# Fitting a Helical Minibinder to Replication Protein A3

A binding site that mixes hydrophobic and charged side chains poses a chemical problem: its partner must cover the nonpolar surface without stranding polar groups away from water. Replication protein A3 from Brachionus presented such a site, formed by helices and neighboring strands and loops.

Target sequence: MSESSAYIRVTGKMLDNYRGQNVCLIGKLNKLAGDQMSFEMTTPDEQQILVKLRAPTREMLSDIVEVYGSVDEKGNIVCMNYTTFEPSMYQNLDMDLYNETIRMAHQLPKHYIKA

Starting binder sequence: MSIKNIKEQVKLVVSLILKGGNPDEVEAVKKAVLEHMKENPDNAEDIYEATMEVLEEVYEESEDEDFKEAIEDVMEELEELAAQ

Folding the sequences together gives this model.
């Protein structure tokens, strides 16, 4: 089954509110750790997020990563899975619209206007 | 640096938000798109068309009935508002 159905899309600023929960985040890769067991990324809302990997990665990561994982007690992401995008896709991303749409999703409780 | 690729920008945002298959995010897309159209009246038709195109694609690719139902509801609402 797809892991995508179990993950909540959030912004970097929301992570503190989602400790212990499964989340999905996008960011631009800043730095891969020397042991290749973690990397740092900058989210569209300009937060620096540390992503912990379950195994060292030797793959050439593109500049843009989408991470699926759980939020630990420090606000870091324990990565379950990630995908990469070509940098050109990210340069076309309307960061403000993206962030606002996510914020609206979290402001609209499941008490949305139901049928 | 014109807003000539508004459709591409909107498609990318909507595609990324809906990639996870979460029905609650479909309602957020509707509201954000409607507000974006209001703020950008000269581009409103392009924003609407880009949004509908992605919604149709995601609908056809999904096997999740709750997600598909949310998409249908949003597409119906957007079509009704556009007809006004």
């Amino acid at each position: 089954m797809s892991e995508s159905s179990a993950y909540i899309r959030v912004t970097g600023k929301m992570l503190d509110n989602y400790r212990g929960q499964n989340v999905c985040l996008i960011g631009k890769l800043n730095k891969l750790a020397g042991d290749q067991m973690s990397f740092e990324m900058t989210t569209p809302d300009e937060q620096q997020i540390l992503v912990k990997l379950r195994a060292p990665t030797r793959e050439m990561l593109s500049d843009i990563v989408e991470v699926y994982g759980s939020v630990d007690e420090k606000g870091n992401i324990v990565c379950m899975n990630y995908t990469t995008f070509e940098p050109s896709m990210y340069q076309n991303l309307d960061m403000d619209l993206y962030n606002e749409t996510i914020r609206m999703a979290h402001q609209l409780p499941k008490h949305y206007i139901k049928a | 640096m014109s807003i000539k690729n508004i459709k591409e920008q909107v498609k990318l945002v909507v595609s990324l938000i809906l990639k996870g298959g979460n029905p609650d995010e479909v309602e957020a897309v509707k509201k954000a798109v409607l507000e974006h159209m209001k703020e950008n009246p000269d581009n409103a038709e392009d924003i609407y068309e880009a949004t509908m195109e992605v919604l149709e694609e995601v609908y056809e690719e999904s096997e999740d009935e709750d997600f598909k139902e949310a998409i249908e509801d949003v597409m119906e609402e957007l079509e009704e508002l556009a007809a006004q």

The structures and all effects on binding came from computer predictions, not from measurement.

The 84-residue minibinder met the target with two helices. The first lay against target Phe85, Leu93 and Tyr98, and the second ran past target Thr101, Met104 and Ala105. Each round introduced a pair of binder mutations into the best design so far, called the reference.

## The two contact helices

Round 1 combined Leu16Ser and Ala28Val. In helix 1, Leu16 had rested against target Ile26, Phe85 and Tyr98, its backbone hydrogen-bonded to target Arg9. In helix 2, Ala28 had touched target Met104 and Ala105. The variant scored far below the reference and could not be placed reliably on the target. Serine probably left a hydrophobic patch uncovered, although valine may also have caused crowding.

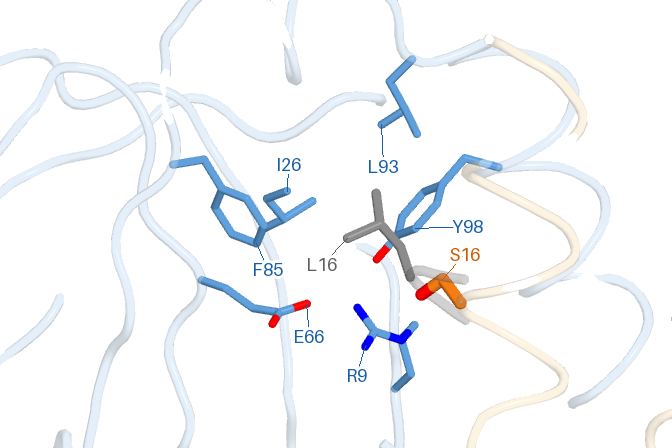
Leu16Ser is shown with the old side chain in gray, the new one in orange, and target residues including Ile26, Phe85 and Tyr98 in blue. Throughout, dashed lines are the polar contacts of just the one model drawn; the text counts only contacts that most of the models share.

Round 2 introduced Leu12Ile and His36Leu. Leu12, in helix 1, had contacted target Met89, Asn92 and Leu93, and His36, in helix 2, target Leu97. The calculation favored the pair, which became the reference. The binder shifted: Ile12 retained target Met89 and Leu93, Leu36 spanned target Leu97, Thr101 and Met104, and binder Gln9 hydrogen-bonded to the target backbone at Asn92 and Asp94. Leucine plausibly suited this largely nonpolar helix face better than histidine.

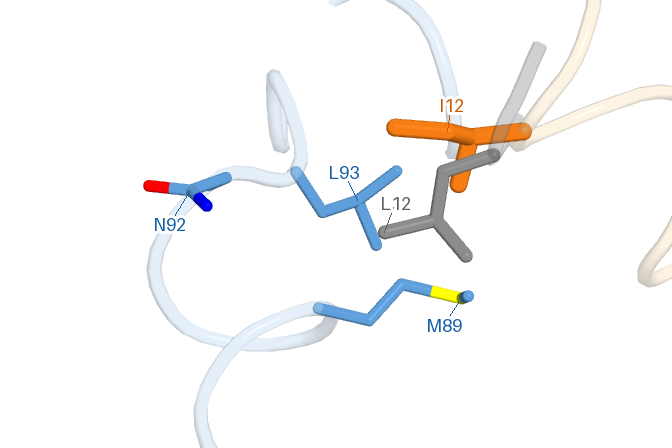
Leu12Ile is shown beside target Met89, Asn92 and Leu93.

Round 3 paired Ala28Asn, beside target Ala105, with Glu77Met, at a helix 4 position without lasting target contact. Predicted binding was essentially unchanged, and the reference stood. Asn28 still touched target Ala105 and Met77 remained unengaged, suggesting some tolerance at both positions.

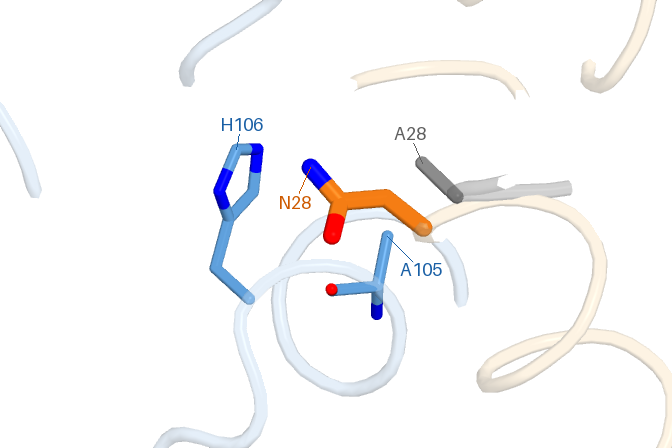
Ala28Asn is shown near target Ala105 and His106.

Round 4 altered helix 2 with Leu36Tyr and Glu39Met. Leu36 had covered target Leu97, Thr101 and Met104, while Glu39 had sat near the like charge of target Glu100. A large predicted loss followed. The binder moved, Tyr36 lost target Thr101, and Met39 found no stable partner. The bulky ring may have fitted poorly, outweighing any relief of charge repulsion.

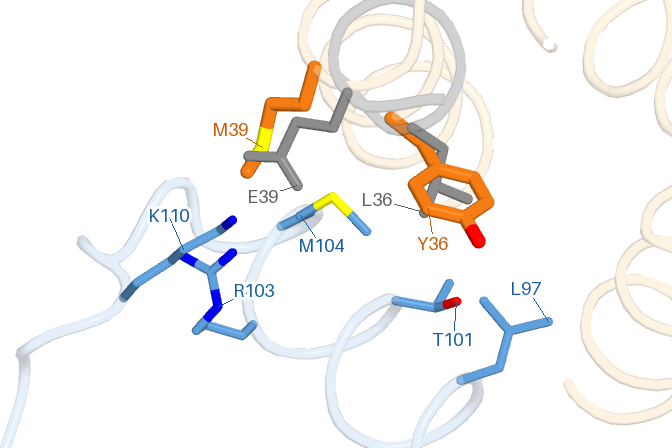
Leu36Tyr and Glu39Met appear with target Leu97, Thr101, Met104 and Lys110.

## The nonpolar face of helix 1

Round 5 made Ile6Phe and Ile17Val. Ile6 had only grazed target Leu97, whereas Ile17 had leaned on target Ile102. The calculation strongly disfavored the pair. Phe6 made no lasting contact, Val17 met target Thr101 instead, and binder Ala32 lost target Met104 and Ala105. Contacts also formed elsewhere, so the size of the loss was not readily explained.

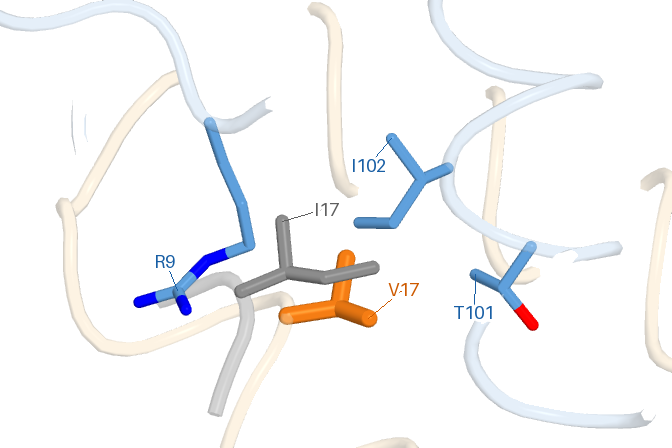
Ile17Val is shown among target Arg9, Thr101 and Ile102.

In round 6, Ile12Gln and Ile17Gly replaced side chains that had touched target Met89 and Leu93, and target Ile102, respectively. The variant scored far below the reference, with no dependable binding arrangement. Both mutations removed nonpolar surface, and glycine may also have destabilized the helix.

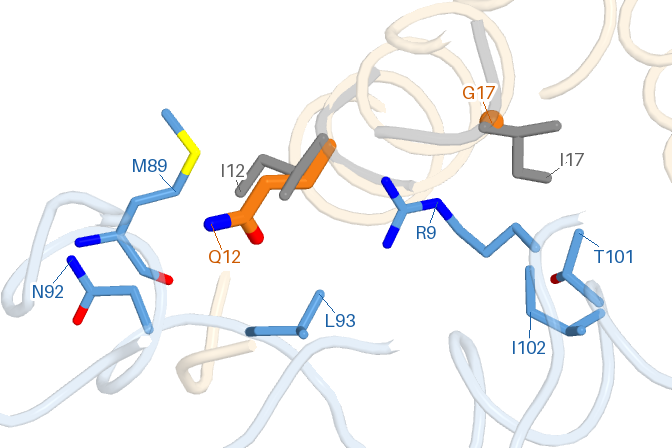
Ile12Gln and Ile17Gly are overlaid on the earlier pose, near target Met89, Leu93 and Ile102.

## Position 36 on helix 2

Round 7 combined Leu36Ala, facing target Leu97, Thr101 and Met104, with Asn43Ser, at a noncontacting position in helix 3. The pair was expected to reduce affinity sharply, and the binder's placement became uncertain. Alanine was probably too short to replace leucine.

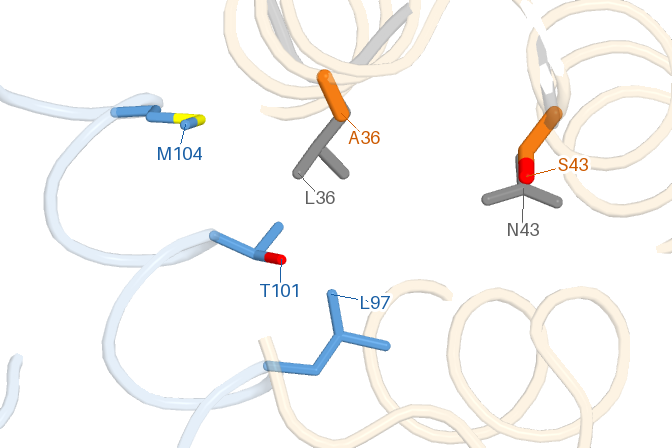
Leu36Ala and Asn43Ser are overlaid on the earlier pose, with target Leu97, Thr101 and Met104.

Round 8 made the same Leu36Ala mutation alongside Lys30Met, at a helix 2 position with no regular target partner. The predicted loss was again large. Ala36 merely brushed target Leu97, the binder shifted, and its Gln9 lost the hydrogen bonds to the target backbone. Two losses sharing Leu36Ala implicated that mutation, although it was never tested alone.

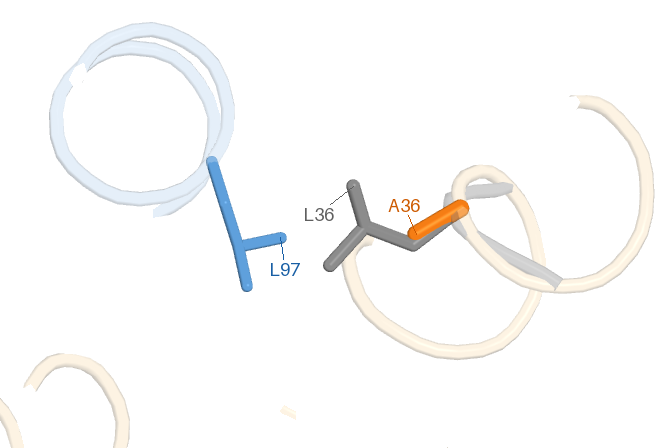
Leu36Ala is shown near target Leu97, with the old binder overlaid on the new pose.

## Helix 1 against the target's strands and aromatic residues

Round 9 introduced Leu16Val and Lys19Arg. Leu16 had contacted target Phe85, Tyr98 and Arg9, and Lys19 had formed a salt bridge with target Glu66. The variant scored above the reference and replaced it. Val16 nestled against target Phe85, Met89 and Tyr98. Arg19 kept the salt bridge, touched target Phe85, and hydrogen-bonded to target Thr83 and the Thr84 backbone. Binder Glu25 also gained a salt bridge with target Arg9. Arginine's several hydrogen-bond donors probably suited the strands, while valine preserved nonpolar packing.

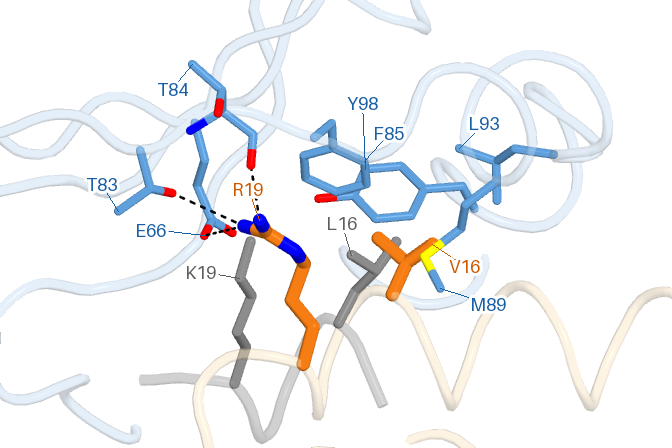
Leu16Val and Lys19Arg appear with target Glu66, Thr83, Thr84, Phe85 and Tyr98.

Round 10 made Val13Pro and Glu25Gln. Val13 had sat among target Leu93, Leu97, Tyr98 and Thr101, while Glu25, in helix 2, had paired with target Arg9. The calculation heavily disfavored the variant. Pro13 retained only target Tyr98 and Thr101, and Gln25 traded the salt bridge for contact with target Ile8 and a hydrogen bond to the target's Arg9 backbone. Proline likely distorted helix 1, and the lost charge may have contributed.

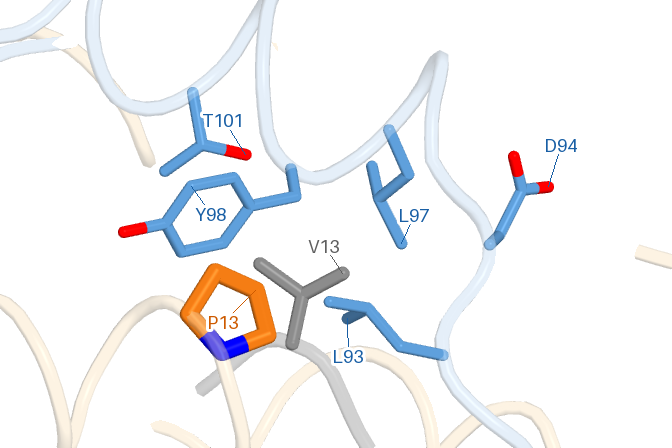
Val13Pro is shown among target Leu93, Leu97, Tyr98 and Thr101.

## The target loop around Asp94

Round 11 paired Gln9Met with Glu35Pro. Gln9, in helix 1, had hydrogen-bonded to the backbone of target Asp94, and Glu35, in helix 2, had touched target Met104. The result was a large predicted loss, with no reliable complex. Methionine could not replace the amide's hydrogen bond, and proline may have disrupted helix 2.

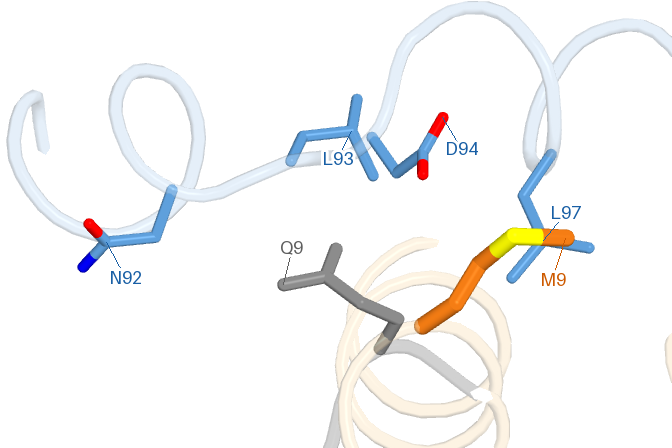
Gln9Met is overlaid on the earlier pose, beside target Asn92, Asp94 and Leu97.

Round 12 combined Gln9Phe, at that Asp94 contact, with Val16Met, where valine had met target Phe85, Met89 and Tyr98. The variant scored far below the reference, and its position was unresolved. An aromatic ring probably suited the polar loop poorly, and flexible methionine may have packed less well than branched valine.

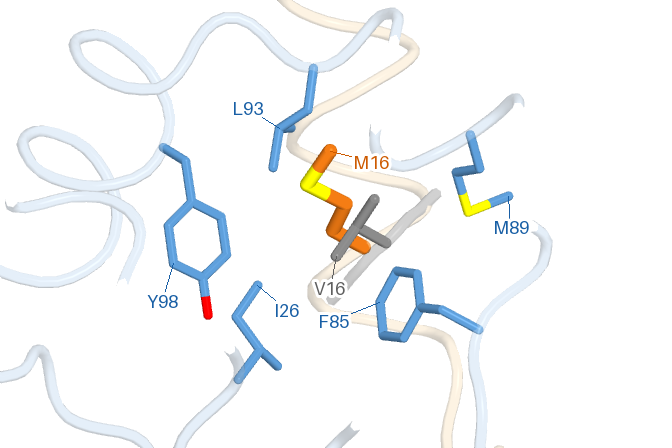
Val16Met is overlaid on the earlier pose, among target Phe85, Met89 and Tyr98.

Round 13 made Ile3Gln, at a noncontacting binder loop position, and Gln9Leu, again opposite target Asp94. These mutations were expected to reduce affinity greatly. Leu9 only skimmed target Asn92, Asp94 and Leu97, and binder Glu25 lost its salt bridge. Together with the preceding rounds, this suggested that position 9 needed a polar group.

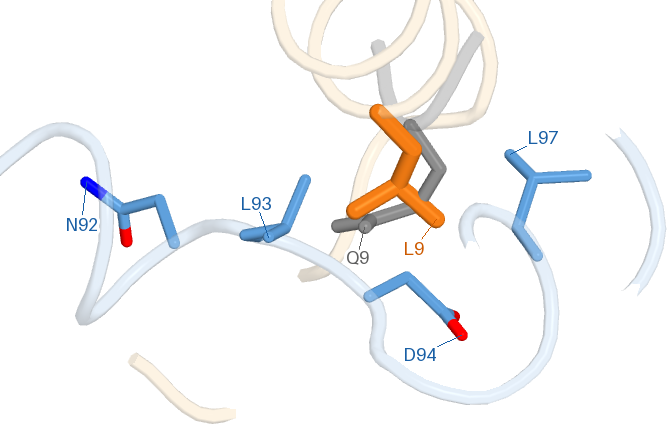
Gln9Leu is shown beside target Asn92, Asp94 and Leu97.

## The target's helical face and its borders

Round 14 introduced Val13Lys and Ala28Met. Val13 had contacted target Leu93, Leu97, Tyr98 and Thr101, while Ala28 had scarcely reached target Ala105. The calculation strongly disfavored the pair and gave no trustworthy placement. Burying a charge among nonpolar residues was a likely cost, although methionine's share was unknown.

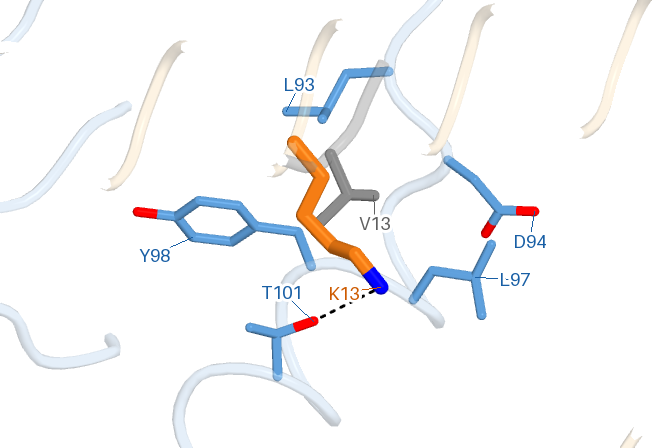
Val13Lys is shown among target Leu93, Leu97, Tyr98 and Thr101.

Round 15 joined Ile3Leu, at the noncontacting loop position, to Ala32His, where alanine in helix 2 had fitted against target Thr101, Met104 and Ala105. A large predicted loss resulted. His32 retained only target Thr101, and binder Ile17 and Glu35 lost target Ile102 and Met104, respectively. Histidine was probably too large for this close approach between helices.

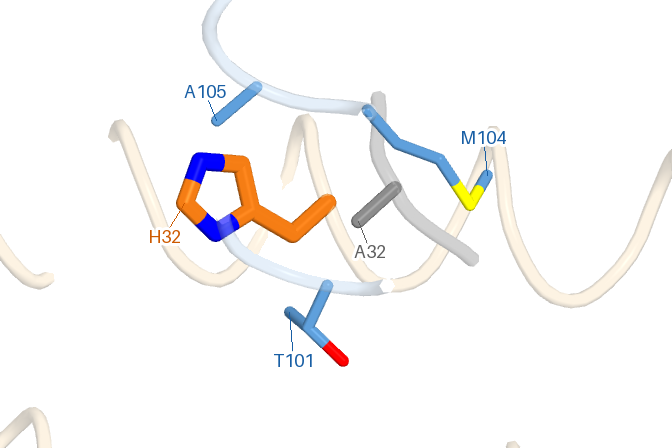
Ala32His is shown against target Thr101, Met104 and Ala105.

Round 16 made Gln9Lys and Pro23Ala. Gln9 had hydrogen-bonded to the backbone of target Asp94, while Pro23, in helix 2, had no persistent target contact. The variant scored above the reference and was carried forward. Lys9 formed a salt bridge with target Asp94, while binder Val16 and Glu39 gained packing against target Leu93 and Lys110, respectively. Charge pairing plausibly explained the gain, though Ala23 may have helped through the binder's fold.

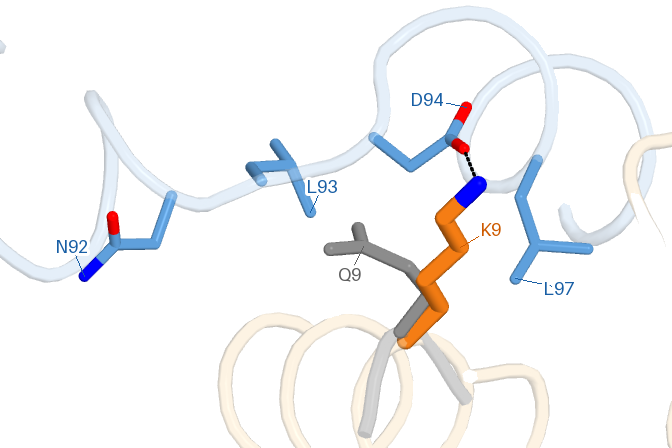
Gln9Lys is shown beside target Asn92, Asp94 and Leu97.

Round 17 combined Val13Ala and Glu39Leu. Val13 had contacted target Leu93, Leu97, Tyr98 and Thr101, and Glu39 had touched target Met104 and formed a salt bridge with target Lys110. The predicted loss was large. Ala13 kept only target Leu97, and Leu39 hardly reached target Met104. Both reduced packing and the missing charge pair could have contributed.

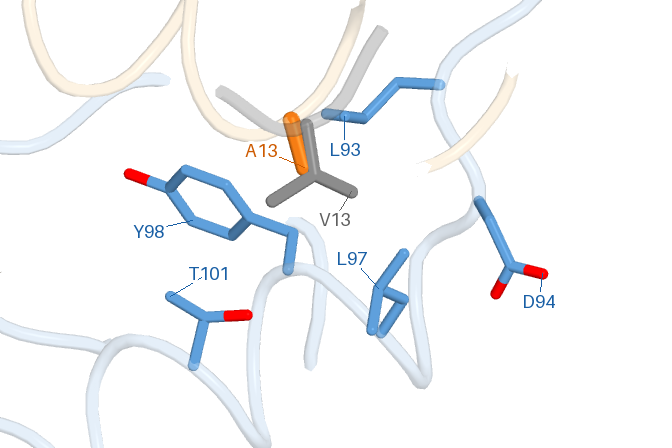
Val13Ala is shown among target Leu93, Leu97, Tyr98 and Thr101.

## The whole interface

The best design came from round 16 and carried Gln9Lys, Leu12Ile, Leu16Val, Lys19Arg, Pro23Ala and His36Leu. It scored far above the start, with a confidently predicted interface.

Final binder sequence: MSIKNIKEKVKIVVSVILRGGNADEVEAVKKAVLELMKENPDNAEDIYEATMEVLEEVYEESEDEDFKEAIEDVMEELEELAAQ

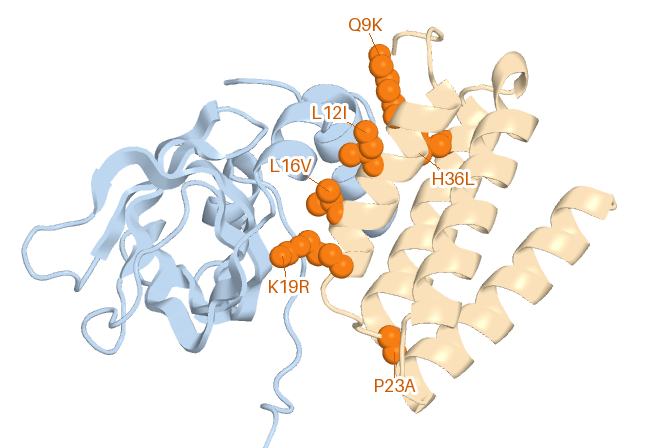
The final complex is shown with the target in pale blue, the binder in pale orange, and side chains that differ from the start as orange spheres.

The predictions favored a closely fitted nonpolar center, although paired mutations left individual contributions uncertain. On binder helix 1, the branched side chains of Ile12, Val13, Val16 and Ile17 covered the surface around target Phe85, Leu93, Tyr98 and Ile102. On helix 2, a small alanine at position 32 and a leucine at position 36 suited the face around target Met104.

Around that center, the predictions favored complementary charges: binder Lys9 and Arg19 opposite target Asp94 and Glu66, and binder Glu25 and Glu39 opposite target Arg9 and Lys110. They disfavored designs with polar or charged residues in the nonpolar center, shortened side chains at binder positions 13, 17 or 36, bulky rings at 32 or 36, nonpolar residues at 9, or prolines within the contact helices.